# A two-helix minibinder on the strands of a Tatumella lipoprotein

Let's begin with a phenylalanine. It sits on a strand of our target, a putative T6SS immunity periplasmic lipoprotein from Tatumella, and both helices of a 76-residue minibinder reach toward it.

Here is the target: MIKHTLLCVPVLLTGCCGPGDRLPEIRYAQVNLSGKLPCITYAVSQGDHISAVQIASESSEGRAFFRFFTEDPPFPKKGQCLPLFEYPFKSAMSYSVYYSIYNINNPETFEVKARFTLSDQK

And here is the starting binder: NNNEEERRRRRRYIRMLIHLIFRIAMFIIRYLLQLRRAVKKGNDEKAKELIEQIKELLKDMQKIFERIEEEIEKLQ

Folding the sequences together gives this model.
Amino acid sequence: MIKHTLLCVPVLLTGCCGPGDRLPEIRYAQVNLSGKLPCITYAVSQGDHISAVQIASESSEGRAFFRFFTEDPPFPKKGQCLPLFEYPFKSAMSYSVYYSIYNINNPETFEVKARFTLSDQK
Amino acid sequence: NNNEEERRRRRRYIRMLIHLIFRIAMFIIRYLLQLRRAVKKGNDEKAKELIEQIKELLKDMQKIFERIEEEIEKLQ
């Protein structure tokens, strides 16, 4: 019973792409690992704002961090590191970070993706 | 013109919100599989941690779903 219920979950996923919808465009961020924290950047356009962020370790032991901004979303500035929301990154682990970007001045919506591995702490 | 541009922007926003729900659902499924495994192994501490994580994701999903409902009403 329960196994058949879990197999039915993919049906929910088939609704993510409605008529005329595409999966969000993914733009890959630049990641600088020279400092204590990853510095994630992308080519910011004026009016871009972060509607959601997801941070997850690629290992099964990491916690997913998710935050959705309904009010006062962050507006990234060109050349500045994107916010990490004090996520507790650990050394020697791989992470994926997604920023969902919305711009009310033009029709673009996309996701900024960063994937990186932190080295062992020296 | 203004109204049509605003409706187009609103539809794009709604589509992004729906995509976020699907991403949250993928984490819930992943954690449910881990929860089943933790329970089978008797790892109660891991099971409690996973339950807390799933509950937080469900709260996030509920909040986004309510926002989708609000935005659809604005299209009416």

That phenylalanine is the target's Phe68. Nearby are its Ala52, Phe66 and Tyr102, along with the acidic Asp21, Glu61 and Glu111. Binder helix 1 runs across this surface, while helix 2 meets the phenylalanines. Every structure and binding change you will hear about is computed, by a model that predicts each complex and judges its interface, and none is measured. We compare each candidate with the running best.

## Helix 1 and the aromatic patches

We start with p.Arg9Phe. If this replacement is made, the binder is predicted to bind the target far better. Near the start of helix 1, Arg9 makes a hydrogen bond involving backbone with the target's Tyr102. Phe9 instead packs against Tyr102, Pro107, Glu108 and Thr109, so a broad ring probably covers this patch more effectively. This becomes the running best.

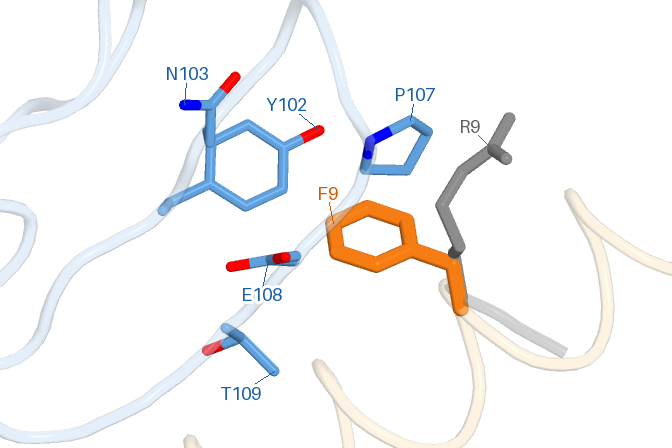
Here is p.Arg9Phe by target Tyr102, Pro107 and Thr109, with the old binder laid onto the new pose, the old side chain gray, the new one orange and target residues blue. Dashes in these pictures mark polar contacts in a single prediction; some don't hold up in repeat predictions, and the text doesn't count them.

Introducing p.Arg15Met/p.Leu20Phe decreases the predicted affinity, so we leave it behind. Binder position 15 only grazes the target's Arg22 with either side chain. Phe20 keeps the leucine's contacts with target Ala52 and Phe66 and adds Val53. The contacts don't explain the decline, and we cannot assign it to either replacement.

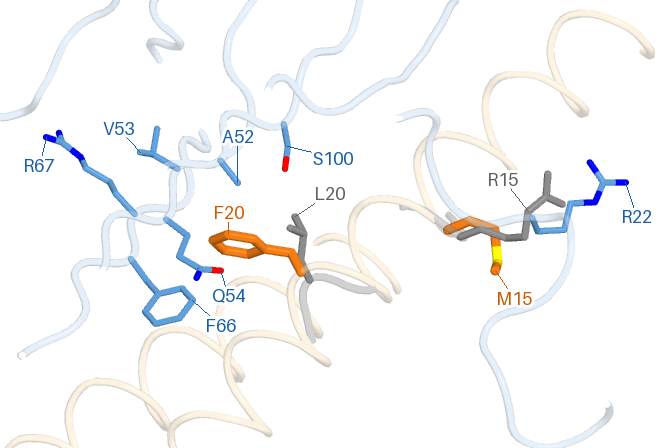
This is p.Arg15Met/p.Leu20Phe, with target Arg22, Ala52, Val53 and Phe66.

Computationally, the binder carrying p.Leu20Met/p.Leu50Val/p.Asp60Gln binds favorably compared with the running best. Flexible Met20 reaches the target's Phe68 as well as Ala52 and Phe66. On helix 2, Gln60 keeps the aspartate's packing against target Phe66 and Arg67 and adds a hydrogen bond to the Phe68 backbone. Position 50 has no steady contact before or after. We carry all three forward, with the credit undivided.

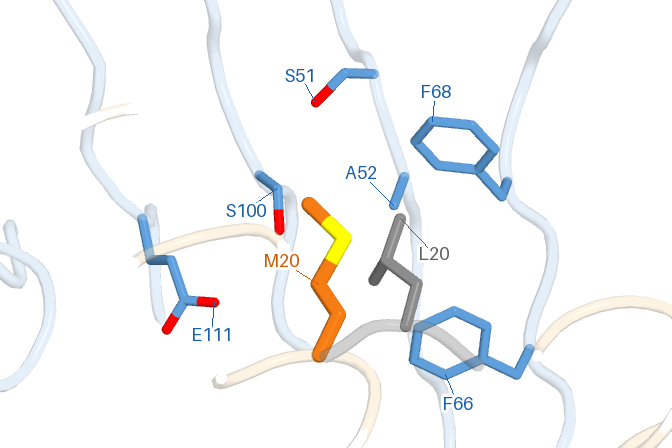
Here is p.Leu20Met among target Ala52, Phe66 and Phe68.

If we make p.Arg12Met, the binder is expected to bind equally well. Arg12 merely brushes the target's Pro107 and Thr109, whereas Met12 packs against Thr109. A little extra packing at this edge seems to buy nothing, and we keep the arginine.

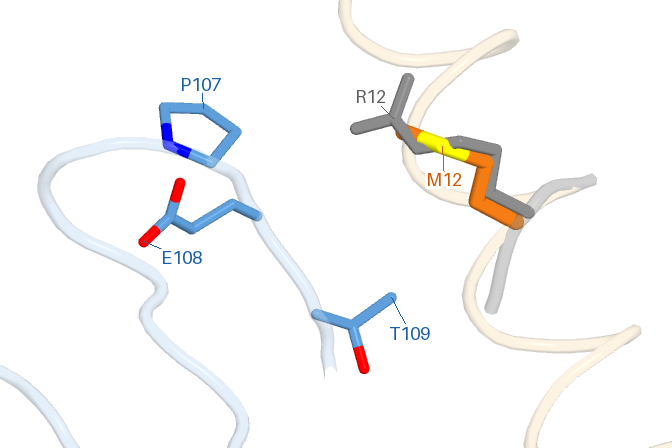
This is p.Arg12Met beside target Pro107, Glu108 and Thr109.

## The middle of the interface

Introducing p.Phe22Val/p.Gln53Ala leaves the predicted affinity about unchanged. Binder position 22 has no lasting target contact with either residue. On helix 2, Gln53 skims the target's Arg63 and Ala64, and Ala53 skims only Arg63. There is apparently little to lose here, and the running best stays.

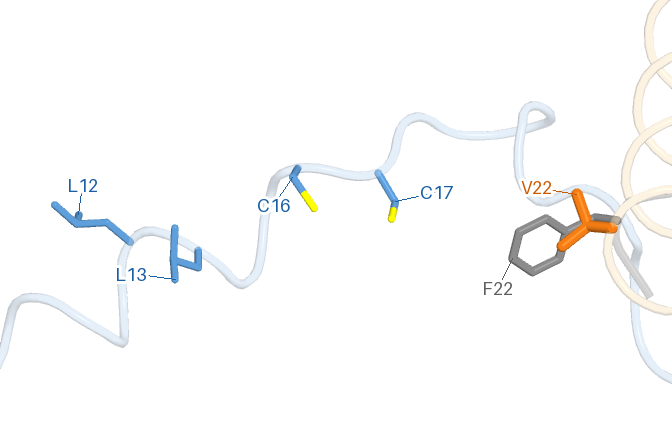
Here is p.Phe22Val, drawn with target Leu12, Leu13, Cys16 and Cys17.

In the model, the binder carrying p.Tyr13His/p.Arg23Ile binds far less favorably than the running best. Tyr13 packs on the target's Tyr102, while His13 finds no steady partner. Arg23 lies against target Gln54 and Tyr98 and forms a salt bridge with Glu111; Ile23 packs on Ser100 instead. The pose also changes. Either replacement could be responsible, and we keep neither.

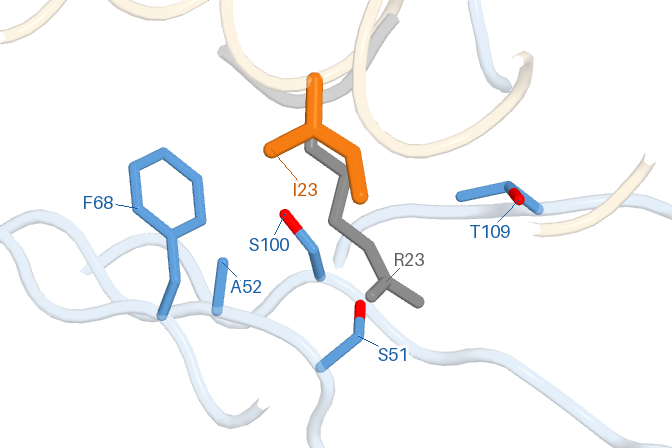
This is p.Arg23Ile near target Ala52, Phe68 and Ser100, with the old binder laid onto the new pose.

With p.Phe9Asn/p.Met20Phe, the binder should bind about equally well, according to the prediction. Asn9 retains only the target's Pro107 from the ring's patch, and Phe20 trades target Phe68 for Val53. Given the earlier gain at position 9, that is surprising, and the contacts don't explain it. The running best stands.

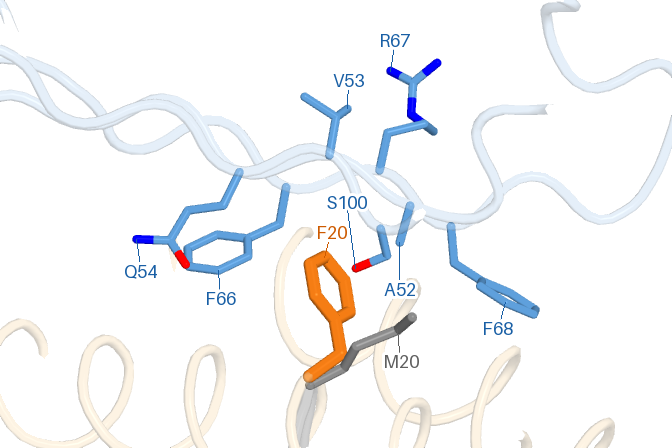
Here is p.Met20Phe with target Ala52, Val53, Phe66 and Phe68.

Introducing p.Arg23Val/p.Ile29Met sharply decreases the predicted affinity, and we discard it. Like isoleucine, Val23 gives up the target's Gln54, Tyr98 and Glu111 for Ser100, and again the pose shifts. Binder position 29 makes no steady contact either way, so suspicion falls on the valine, though it is not tested alone.

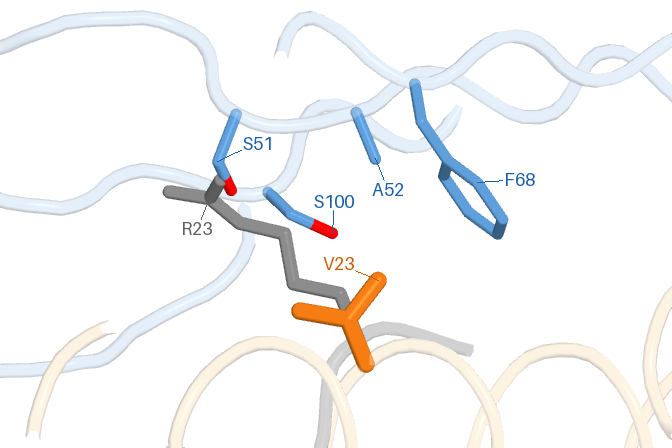
This is p.Arg23Val near target Ala52, Phe68 and Ser100, with the old binder laid onto the new pose.

Computationally, the binder carrying p.Met20Leu/p.Tyr31Phe binds comparably to the running best. Leu20 holds the target's Ala52 but loses both phenylalanines. Without a hydroxyl, Phe31 packs on target Ala64 instead of hydrogen-bonding to its backbone. The binder's Gln53 picks up a bond to that backbone, which may compensate. We keep Met20 and Tyr31.

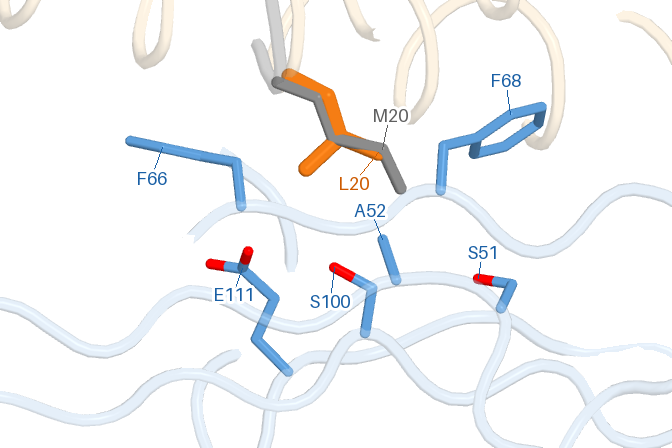
Here is p.Met20Leu among target Ala52, Phe66 and Phe68.

## Charged and polar contacts

If p.Gln60Arg is made, the binder is predicted to bind far worse. Gln60 rests against the target's Phe66 and Arg67 and bonds to the Phe68 backbone. With Arg60, the model cannot place the binder reliably, so we have no new contacts to trust. Plausibly, a longer, positive side chain crowds or repels the target's Arg67. Glutamine stays.

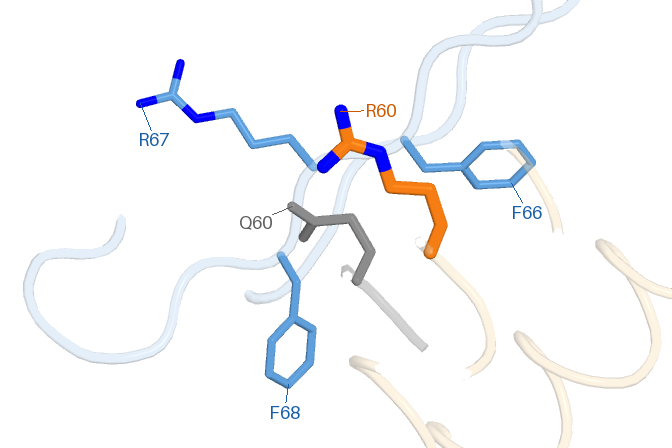
This is p.Gln60Arg beside target Phe66, Arg67 and Phe68.

Introducing p.Arg23Ala leaves the computed affinity essentially unchanged. Ala23 loses the arginine's packing and salt bridge, only grazes the target's Ala52 and Ser100, and comes with a different pose. So losing the bridge cannot by itself explain the isoleucine and valine results. Perhaps their branching near the backbone suits this helical position poorly, or their companion replacements contribute. We keep Arg23.

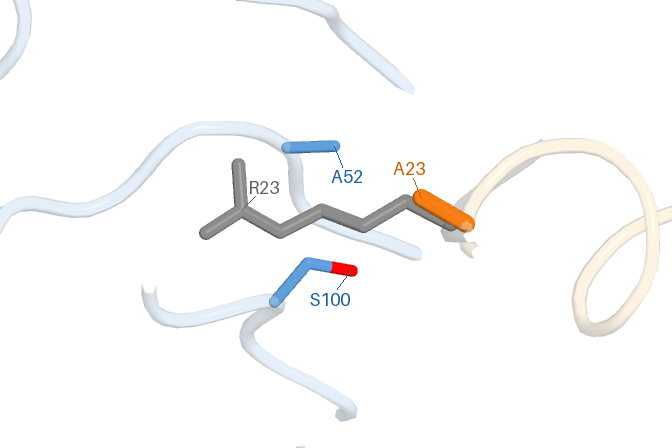
Here is p.Arg23Ala by target Ala52 and Ser100, with the old binder laid onto the new pose.

As modelled, the binder carrying p.Gln34Arg binds comparably to the running best. Late in helix 1, Gln34 bonds to the backbone of the target's Ser60 and packs on Glu61. Arg34 does the same and also bonds to the Gly62 backbone. This loop seems content with either long polar side chain, and we keep glutamine.

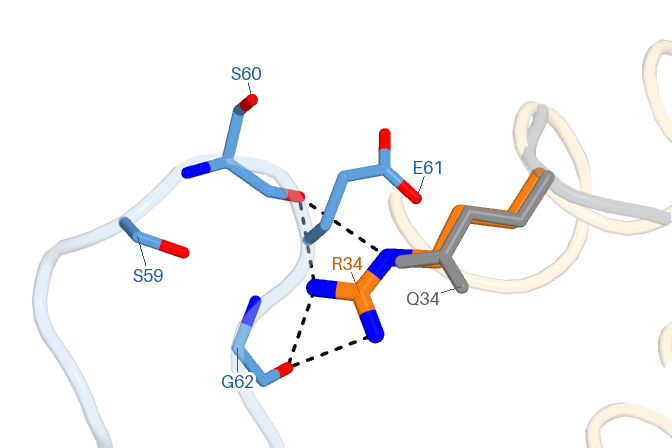
This is p.Gln34Arg at the target loop from Ser59 to Gly62.

If we make p.Arg12Lys/p.Met16Gln, the binder is expected to bind better. Lys12 stays peripheral, brushing the target's Glu25 and Thr109. Met16 packs on target Pro24, Ser100 and Thr109, whereas Gln16 hydrogen-bonds to the Phe110 backbone and to Glu111. An amide suits these polar partners and is the likelier contributor, although we haven't isolated it. Both replacements enter the running best.

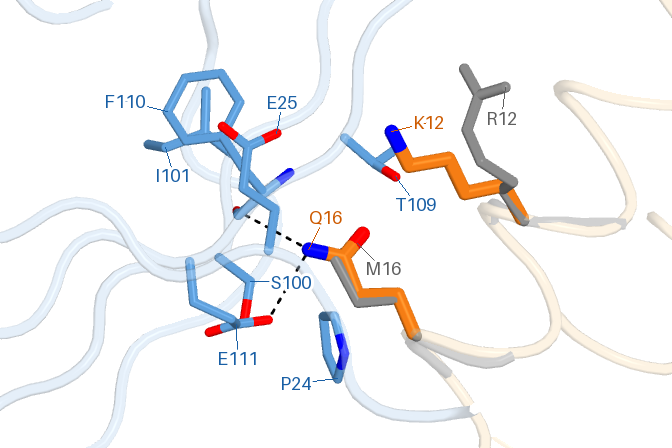
Here is p.Arg12Lys/p.Met16Gln with target Glu25, Thr109, Phe110 and Glu111.

## Packing along both helices

Introducing p.Tyr13Asn/p.Arg67Asp greatly decreases the predicted affinity. In the running best, Tyr13 packs on the target's Tyr102 and Thr109, and the binder's own Arg67 lies against target Phe68. The candidate yields no trustworthy arrangement. Short polar side chains probably cannot cover those aromatic surfaces, but we can't separate the two effects. We keep neither.

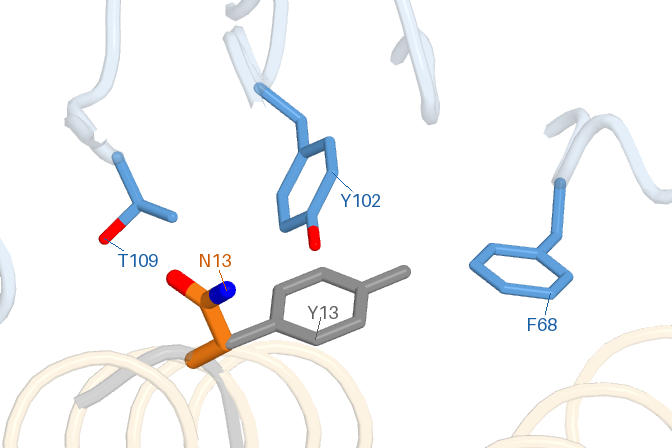
This is p.Tyr13Asn near target Phe68, Tyr102 and Thr109, with the variant laid onto the earlier design's pose.

Computationally, the binder carrying p.Phe27Leu/p.Lys63Leu binds favorably compared with the running best. Phe27 packs on the target's Ala56 and Ala64; the smaller Leu27 packs on Gln54 and Ala64. On helix 2, Leu63 keeps the lysine's contact with target Thr70, without the charge. The binder's Gln16 and Arg30 also gain bonds to the backbones of target Ile101 and Ser57, respectively, suggesting a closer fit. We carry the pair forward.

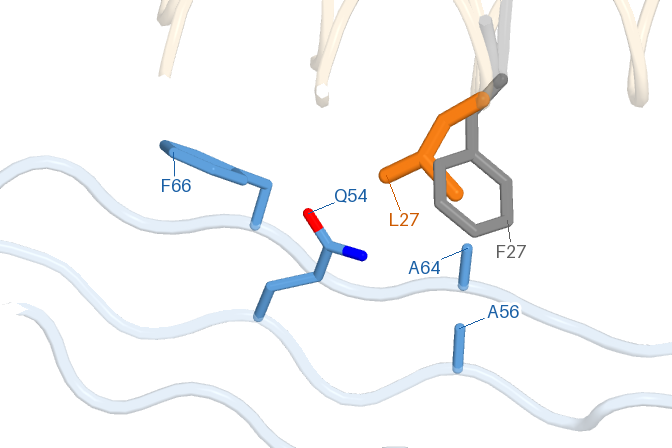
Here is p.Phe27Leu among target Gln54, Ala56, Ala64 and Phe66.

With p.Arg37Asp/p.Gln53Ile/p.Ile64Leu, the binder is predicted to bind worse, so the running best remains. Arg37 bonds to the backbone of the target's Ser60 and forms a salt bridge with Glu61; Asp37 loses both. Ile53 packs on target Arg63, which the glutamine only skims, and Leu64 keeps the isoleucine's contacts with Phe66 and Phe68. Reversing the charge near an acidic loop is the likeliest cost, though that is an inference.

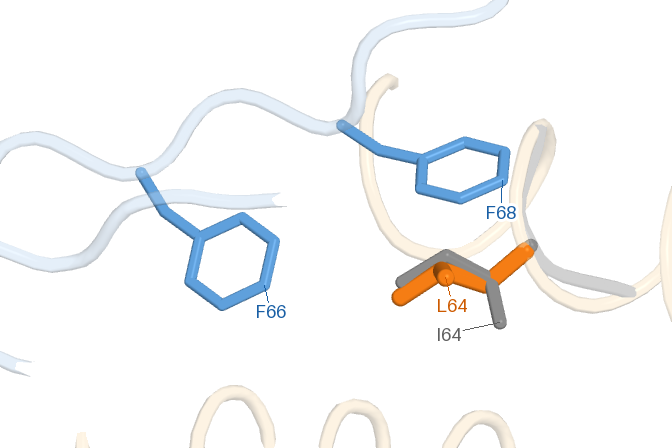
This is p.Ile64Leu against target Phe66 and Phe68, with the old binder laid onto the new pose.

Introducing p.Arg15Pro/p.Leu17Gln decreases the computed affinity. Arg15 now forms a salt bridge with the target's Asp21, and Pro15 makes no steady contact. Leu17 packs on target Phe68, while Gln17 only brushes Tyr102. The binder's Phe9 also loses most of its patch. Proline may distort the helix, and glutamine is a poor stand-in for hydrophobic packing. We drop both.

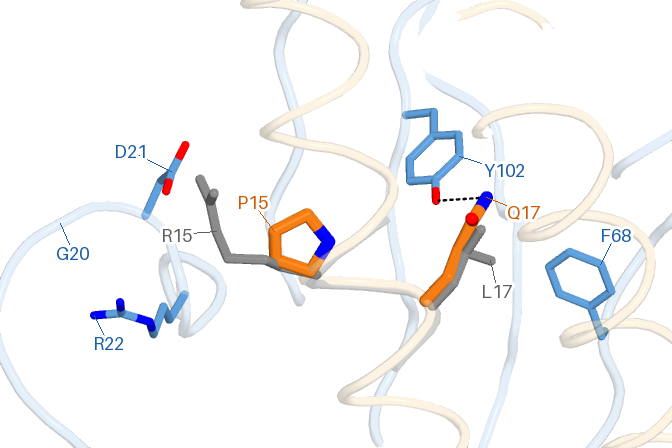
Here is p.Arg15Pro/p.Leu17Gln with target Asp21, Phe68 and Tyr102.

In the model, the binder carrying p.Phe9Arg/p.Gln16Phe binds comparably to the running best. Arg9 keeps only the target's Pro107. Phe16 exchanges the glutamine's hydrogen bonds for packing on target Pro24, Ser100, Ile101, Thr109 and Phe110. A ring gained at position 16 may offset the ring lost at position 9. Neither replacement is carried forward.

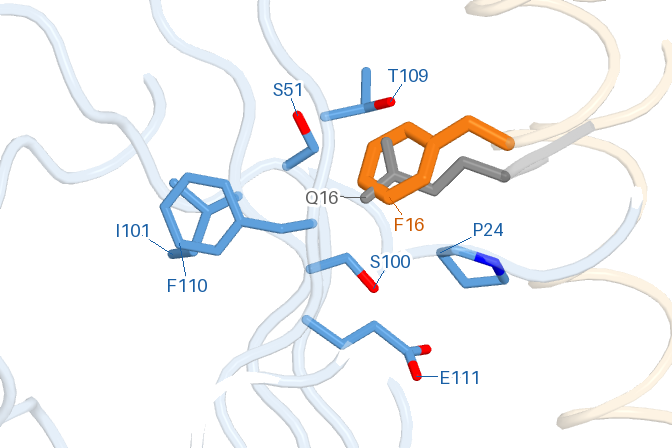
This is p.Gln16Phe among target Pro24, Ser100, Ile101, Thr109, Phe110 and Glu111.

## What this target wants

The best design overall carries p.Arg9Phe/p.Arg12Lys/p.Met16Gln/p.Leu20Met/p.Phe27Leu/p.Leu50Val/p.Asp60Gln/p.Lys63Leu. It is predicted to bind far better than the starting binder, with a confidently modelled interface.

Here is its sequence: NNNEEERRFRRKYIRQLIHMIFRIAMLIIRYLLQLRRAVKKGNDEKAKEVIEQIKELLKQMQLIFERIEEEIEKLQ

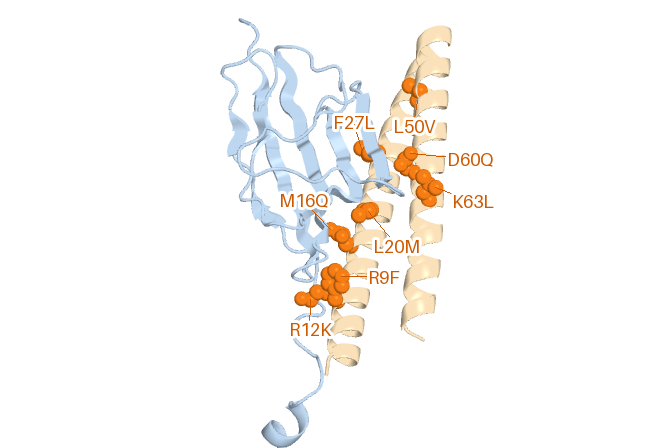
This is the whole final complex, with the target pale blue, the binder pale orange and the side chains that differ from the start as orange spheres.

So what do the predictions favor? Around the target's Tyr102, they favor aromatic rings at binder positions 9 and 13. Phe9 gives the only isolated gain, although two paired candidates lose it without a net cost. Over target Ala52, Phe66 and Phe68, they favor hydrophobic packing from Leu17, Met20, Ile24 and Ile64, with some latitude at position 20, supported by the long side chain of the binder's Arg67. Leucines at 27 and 63, tested together, suit the flanks.

They also favor polar partners for exposed target backbone: Gln16 at Ile101 and Phe110, and Gln60 at Phe68. Binder arginines at 15, 23 and 37 meet the target's Asp21, Glu111 and Glu61, though alanine at 23 is tolerated in a different pose.

The clearest thing to avoid is arginine at binder position 60. With less certainty, since each comes with other replacements, the predictions also disfavor isoleucine or valine at 23, smaller polar residues at 13, proline at 15, glutamine at 17, and aspartate at 37 or 67.